Designing a Minibinder for an ArsR Family Regulator

A glutamine stands among the leucines of one target helix, offering hydrogen bonds on an otherwise oily patch. It belongs to an ArsR family DNA-binding transcriptional regulator from Thermomonosporaceae, which an 88-residue minibinder approaches with its first and third helices. All structures and effects described here come from computational prediction and may not reflect real binding.

Target sequence: MTESTTEPAGGPVDAACGPDDGAAECGPAAVQLGPGAREFLKALASEQRQQMLELFAGGIELTVGTVAERLGIAQPTASQQLALLRRVGLLTSRKDGKQVHYRIDATAVERSLSELQNYLRTCCPPERR

Starting binder: MNRTIYKFFLWLLDVFRKLLRNRDERWLERLERELERQIKEFARFFIQMISSESSEIIALAAITISFGIFLFAFIRRFRKNKKKKKKS

Predicted structure:
């Protein structure tokens, strides 16, 4: 007579990343790097993009022509790279009369860095003896 | 081994976040000196790691150092840009 609604509220097993599990996803919610954090890492792998980002240190705004001049590259090349950095959330732009000015998108970059830091703390074993 | 690389990389990410907000010249100068010191210490650690030969760990350390050098150059450019604005 003891058959009734047995509600198994089993807590999920929060385990470290398990490479042999097949679906090598970390964490219970499959914590993943956001697109901005992923592209931030890709930018670190490119010296040209690193040098381009350095120009904007301190939150200054630069036009495509100024960037091209300072890097010694063709203006179409600079335009392509700046558009890439804007697309991934590292730079933002605004129109100022006839020219487009780029600057670091501090809010978007901070968000991406926080996501990366959270990912590393969650997925990589923090410490073992 | 991985813990040292991991901690340094997280610290570098935090430095970059702070650079996006803080524009104080005294803080930037202090940060530049601290970053230089940390990179030098990590580089000595990296040289010892090459002797131990974990190629995956060596690659991670190299990426981390490259990011540290990028941040150092970024800070120096930041300070240079502020001095240009400050025409005194």
């Amino acid at each position: 007579m003891t058959e009734s609604t047995t509600e198994p509220a089993g807590g999920p097993v929060d385990a470290a990343c398990g490479p042999d599990d097949g679906a090598a996803e970390c964490g219970p919610a499959a914590v993943q790097l956001g697109p901005g954090a992923r592209e931030f890492l890709k930018a670190l792998a490119s010296e040209q993009r690193q040098q381009m980002l350095e120009l904007f240190a301190g939150g200054i705004e630069l036009t495509v022509g100024t960037v091209a001049e300072r890097l010694g590259i063709a203006q179409p090349t600079a335009s392509q790279q700046l558009a890439l950095l804007r697309r991934v959330g590292l730079l933002t732009s605004r129109k100022d009369g006839k020219q487009v000015h780029y600057r670091i998108d501090a809010t978007a970059v901070e968000r991406s860095l926080s996501e990366l830091q959270n990912y590393l703390r969650t997925c990589c074993p923090p410490e073992r003896r | 081994m991985n813990r040292t690389i991991y901690k340094f990389f997280l610290w570098l990410l935090d430095v970059f976040r702070k650079l996006l907000r803080n524009r104080d010249e005294r803080w930037l100068e202090r940060l530049e000196r601290e970053l230089e010191r940390q990179i030098k210490e990590f580089a000595r650690f990296f040289i010892q790691m090459i002797s131990s030969e974990s190629s995956e760990i060596i690659a991670l350390a190299a990426i981390t150092i490259s990011f540290g050098i990028f941040l150092f150059a970024f800070i120096r450019r930041f300070r240079k840009n502020k001095k240009k604005k400050k025409k005194s």

Mutations are always in the binder. Each variant is made from, and compared with, the best design so far, called the incumbent.

1. Tyr6 to Val, Phe9 to Leu and Phe78 to Lys come together. Tyr6 grazes target Leu120, Phe9 rests on it, and Phe78 covers target Ala57 and Gly58. The variant shows about the same predicted affinity as the incumbent and is set aside. The new side chains keep these contacts, although a few lapse elsewhere, suggesting that none of the three positions demands a ring.

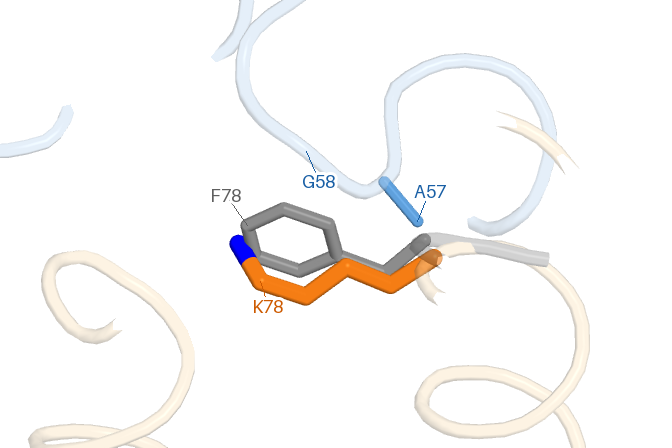
Phe78 to Lys beside target Ala57 and Gly58, with the old side chain gray, the new one orange and target residues blue. The close-ups each come from a single predicted structure, whose polar contacts are dashed; the text goes by what most predictions agree on, which may be fewer bonds.

2. Phe70 to Leu alters a helix 3 residue nestled among target Leu44, Gln50, Leu53 and Glu54. Of the two designs, the better predicted binder is the incumbent, by far. The variant has no reliable placement on the target. Leucine is hydrophobic too, but probably cannot fill the space as a broad, flat ring does.

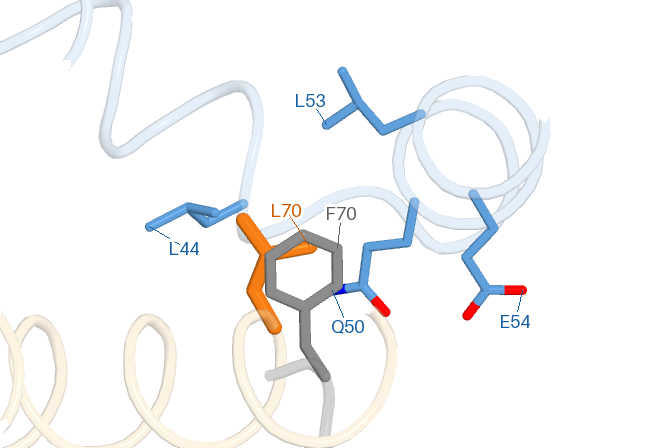
Phe70 to Leu among target Leu44, Gln50, Leu53 and Glu54.

3. Asn81 to Phe replaces an amide that hydrogen-bonds to the backbone of target Ala57 and leans on Ile60. The mutation shifts predicted binding very unfavorably, leaving the complex uncertain. A phenyl ring cannot supply that hydrogen bond and may crowd the target loop.

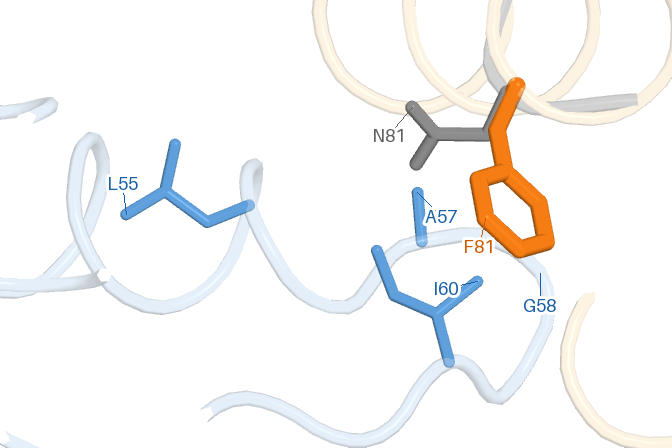
Asn81 to Phe, overlaid on the incumbent's pose, near target Leu55, Ala57, Gly58 and Ile60.

4. Asn81 to Trp puts a larger ring at the same contact with target Ala57 and Ile60. Compared with the incumbent, this binder shows a loss of predicted affinity. Its docking is also uncertain. Tryptophan can donate a hydrogen bond, but presumably not from where the compact amide does.

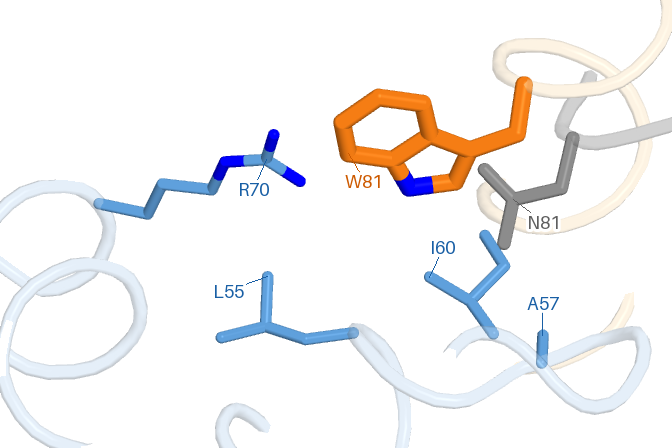
Asn81 to Trp near target Leu55, Ala57, Ile60 and Arg70.

5. Leu13 to Phe, Leu20 to Thr and Phe74 to Ile span both helices. On the target, Leu13 touches Leu116 and Gln117; Leu20 touches Ala106, Val109 and Glu110; and Phe74 touches Leu53, Ala57 and Ile104. The incumbent is much the better predicted binder. No dependable complex emerges, and the damage cannot be assigned among three reshaped hydrophobic contacts.

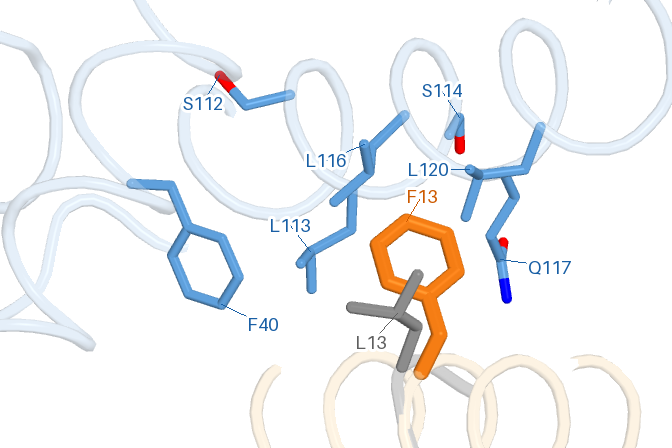
Leu13 to Phe, overlaid on the incumbent's pose, near target Leu113, Leu116, Gln117 and Leu120.

6. Asp14 to Ala accompanies Phe70 to Tyr and Phe74 to Thr. Asp14 only brushes target Gln117, while the phenylalanines cover the patch around target Leu53. Together the mutations shift predicted binding sharply for the worse, and the binder's position is unresolved. Adding hydroxyls to a largely nonpolar contact may be costly, though no mutation is tested alone.

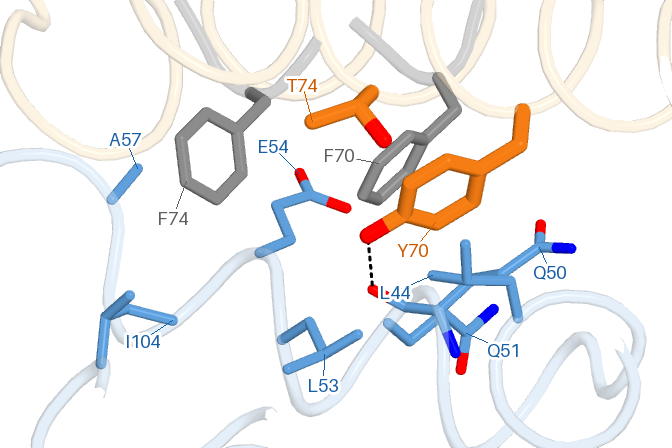
Phe70 to Tyr and Phe74 to Thr near target Leu44, Leu53, Glu54, Ala57 and Ile104.

7. Arg17 to Ile, Phe67 to Leu and Asn81 to Leu are combined. Arg17 lies on target Leu113 and hydrogen-bonds to Ser114 and Gln117, Phe67 meets target Phe40 and Leu44, and Asn81 holds the target's Ala57 backbone. The variant shows a large loss of predicted affinity, with no trustworthy pose. Removing hydrogen-bond donors from both helices is one plausible cause.

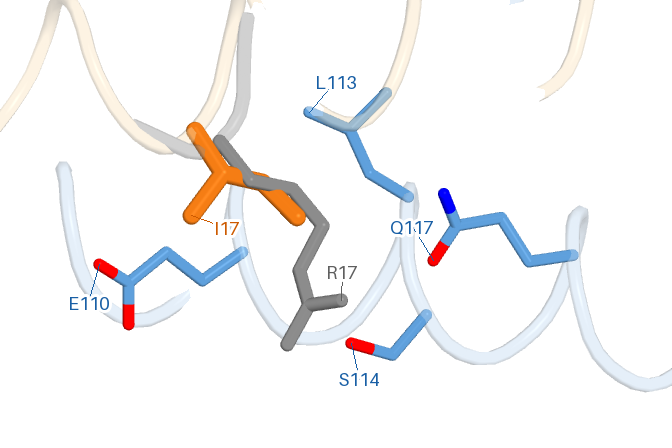
Arg17 to Ile near target Glu110, Leu113, Ser114 and Gln117.

8. Tyr6 to Trp enlarges a residue that just reaches target Leu120. Neither design is clearly the better predicted binder, so the incumbent stays. The indole settles against target Arg121 and Pro126, but added contact at this edge seems to count for little.

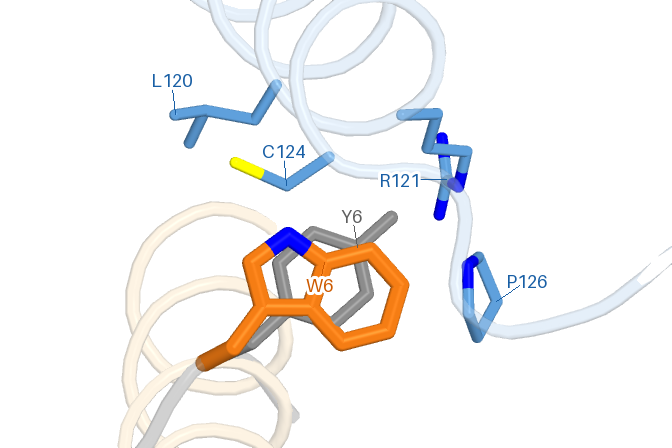
Tyr6 to Trp near target Leu120, Arg121, Cys124 and Pro126.

9. Phe78 to Leu trims the side chain over target Ala57 and Gly58. This leaves predicted binding about where it was, and the incumbent stands. Leucine retains only the Ala57 contact. Since lysine is also tolerated in variant 1, the position appears permissive.

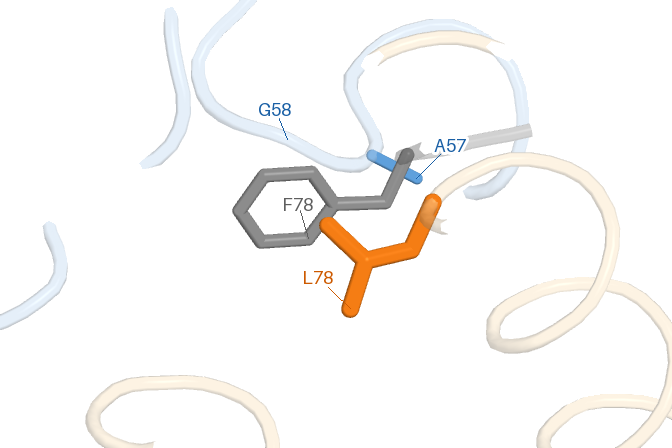
Phe78 to Leu beside target Ala57 and Gly58.

10. Phe70 to Ile brings a branched side chain to the site formed by target Leu44, Gln50, Leu53 and Glu54. Predicted affinity falls far below the incumbent's, and no convincing complex forms. As with leucine, hydrophobicity without the ring's shape seems insufficient.

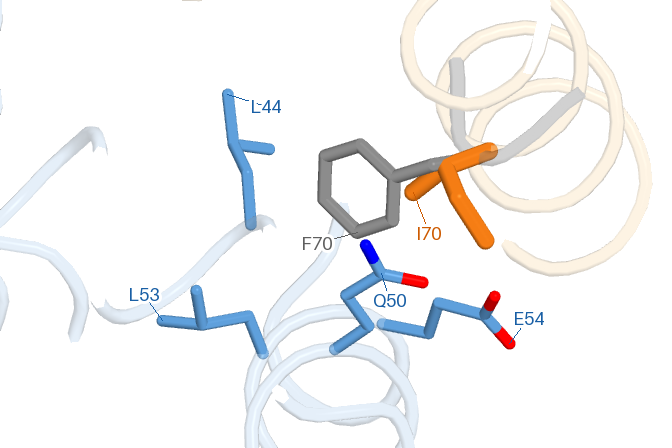
Phe70 to Ile, overlaid on the incumbent's pose, among target Leu44, Gln50, Leu53 and Glu54.

11. Arg17 to Lys changes the basic residue that contacts target Leu113, Ser114 and Gln117. The better predicted binder is the variant, by a wide margin, and it becomes the incumbent. Lysine keeps both hydrogen bonds and the Leu113 contact while adding packing against target Glu110. Its slimmer tip may fit better, though the contacts hardly explain so large a gain.

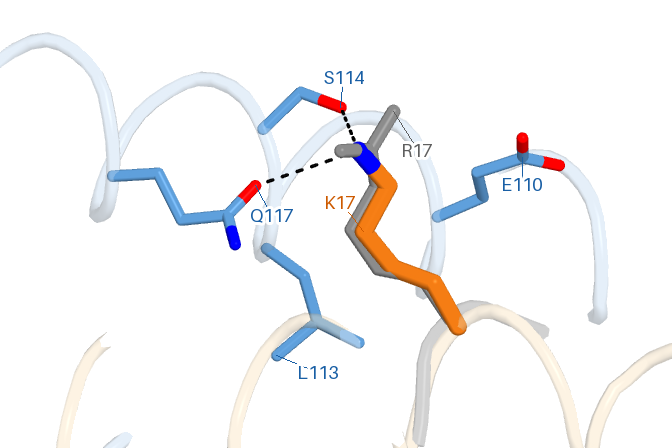
Arg17 to Lys near target Glu110, Leu113, Ser114 and Gln117.

12. Arg77 to Ala shortens a side chain now lying along target Glu54, Leu55 and Ala57. Predicted binding remains about level, and the mutation is not kept. Alanine touches only Glu54, so the arginine's longer reach appears dispensable.

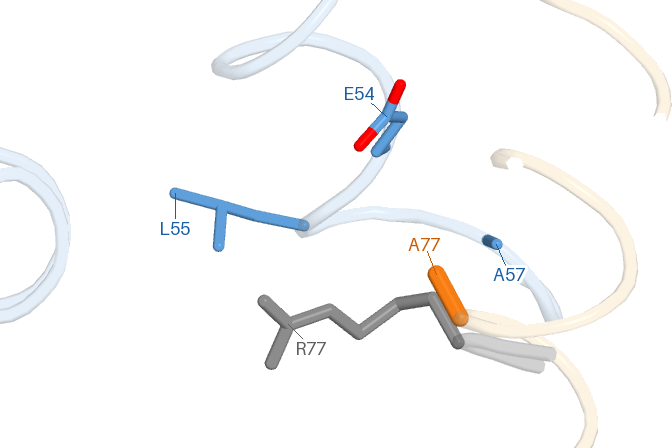
Arg77 to Ala near target Glu54, Leu55 and Ala57.

13. Leu10 to Met alters a residue that rests on target Gln117, Leu120 and Arg121 and makes a backbone hydrogen bond with Gln117. The variant gains predicted affinity and becomes the incumbent. Methionine keeps only the packing on Gln117 and Leu120, but binder Asp14 now hydrogen-bonds to target Gln117, and Tyr6 meets target Leu120 and Pro126. The flexible chain may let helix 1 seat more comfortably.

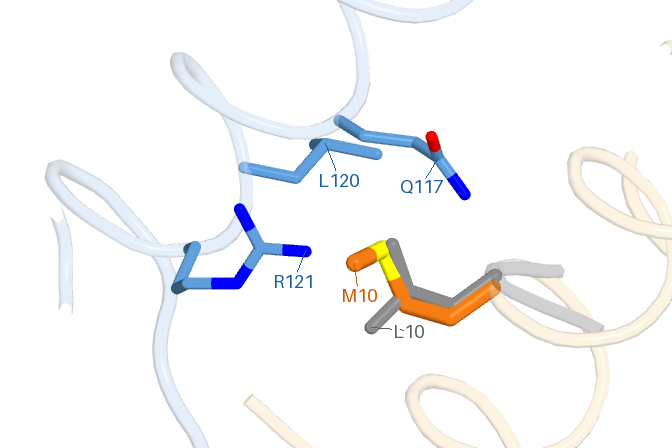
Leu10 to Met near target Gln117, Leu120 and Arg121.

14. Arg21 to Phe changes a loop residue that initially forms a salt bridge with target Glu110 but now only skims it. The incumbent is the better predicted binder. The ring packs against target Ala106 and Glu110, yet this probably does not repay the loss of a positive charge beside an acid.

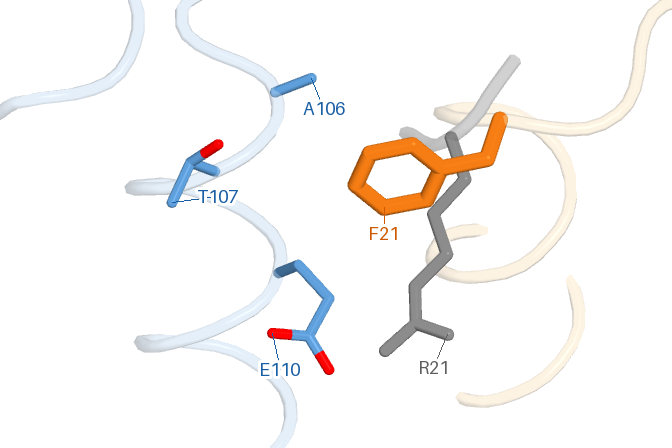
Arg21 to Phe near target Ala106, Thr107 and Glu110.

15. Ala73 to Arg lengthens a residue that scarcely reaches target Glu54. Predicted binding stays roughly unchanged, as does the incumbent. Arginine forms a salt bridge with Glu54 and a hydrogen bond to target Gln50, but the cost of shedding water and fixing a long side chain may offset them.

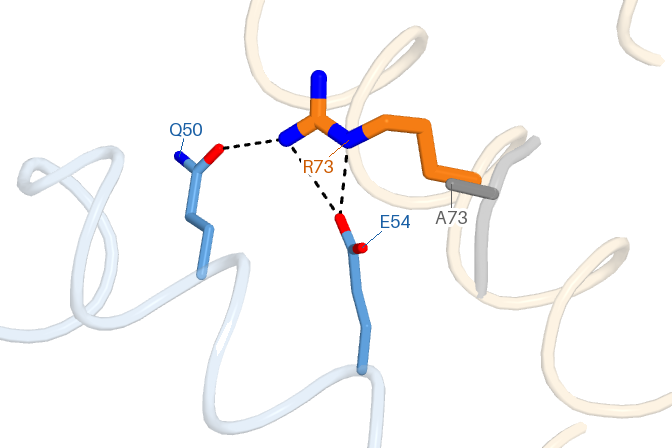
Ala73 to Arg near target Gln50 and Glu54.

16. Leu20 to Ile, Phe67 to Ile and Phe74 to Asn are made together. On the target, Leu20 now contacts Val109 and Glu110, Phe67 grazes Leu44, and Phe74 covers Glu54, Ala57 and Ile104. The variant suffers a large loss of predicted affinity and cannot be placed reliably. Every replacement of Phe74 has accompanied such a loss, which casts suspicion on that position without isolating it.

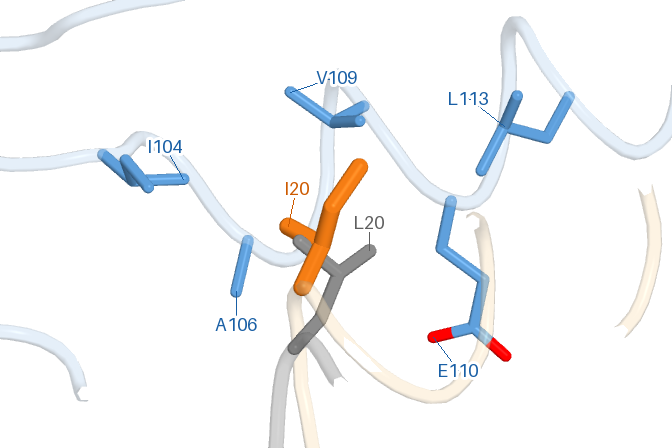
Leu20 to Ile, overlaid on the incumbent's pose, near target Ala106, Val109, Glu110 and Leu113.

17. Lys17 to Tyr replaces the residue that lies on target Glu110 and Leu113 and bonds to Ser114 and Gln117. The incumbent is by far the better predicted binder. Tyrosine preserves the packing but loses both hydrogen bonds, and binder Asp14 releases Gln117 too. The site seems to need a flexible, positively charged donor.

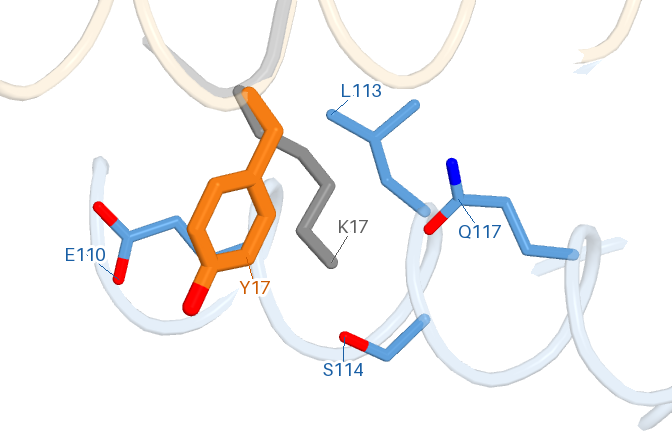
Lys17 to Tyr near target Glu110, Leu113, Ser114 and Gln117.

18. Lys7 to Tyr, Ser66 to Asn and Ala73 to Arg are combined. Lys7 and Ser66 have no lasting target contact, and Ala73 just touches target Glu54. The mutations shift predicted binding favorably, and all are kept. Tyr7 rests on target Pro126, Asn66 and Arg73 both hydrogen-bond to target Gln50, and Arg73 pairs with Glu54. Because Arg73 alone makes little difference, the gain probably involves one or both of its companions.

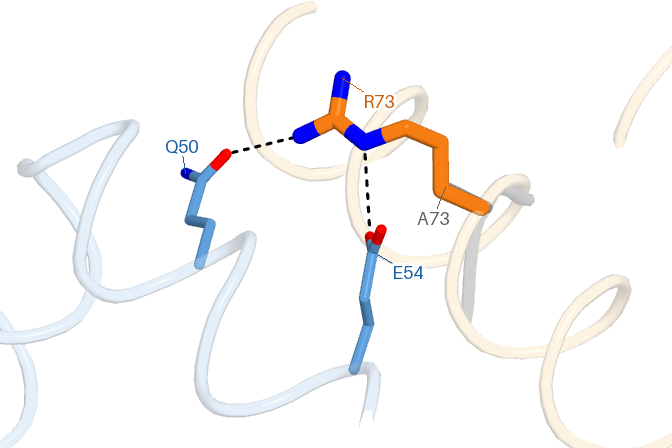
Ala73 to Arg beside target Gln50 and Glu54.

Variant 18 is the best design overall, carrying Tyr7, Met10, Lys17, Asn66 and Arg73. Its interface is modelled with confidence, and its predicted binding far exceeds that of the starting design.

Final binder: MNRTIYYFFMWLLDVFKKLLRNRDERWLERLERELERQIKEFARFFIQMISSESSEIIALAAITINFGIFLFRFIRRFRKNKKKKKKS

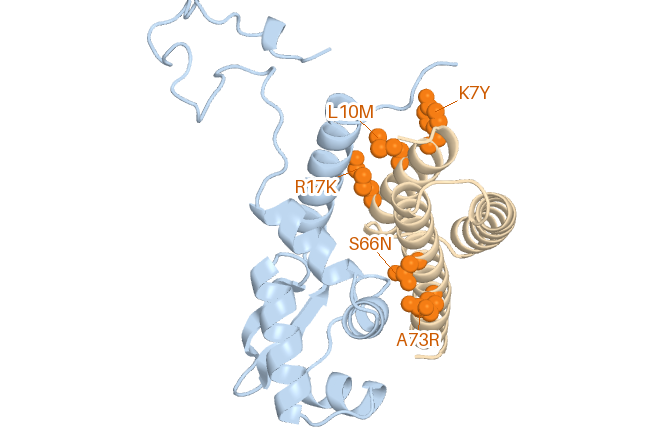
The final complex, with the target pale blue, the binder pale orange and side chains that differ from the start as orange spheres.

The predictions favor a binder that covers two hydrophobic patches and satisfies the polar groups beside them. On helix 1, lysine is preferred at position 17, lying across target Leu113 and bonding to Ser114 and Gln117. Methionine suits position 10, against target Leu120, and arginine is preferable to phenylalanine at 21, near target Glu110. Binder Leu13, Phe16 and Leu20 supply the intervening packing, though their individual worth is untested.

On helix 3, the predictions favor phenylalanine at 70, against target Leu44 and Leu53, probably another at 74, and a small hydrogen-bonding amide at 81 for the target's backbone at Ala57. Tyr7, Asn66 and Arg73 help as a group, while binder positions 6, 9, 77 and 78 tolerate the changes tried. The choices to avoid are leucine or isoleucine at 70 and aromatic rings at 17, 21 or 81.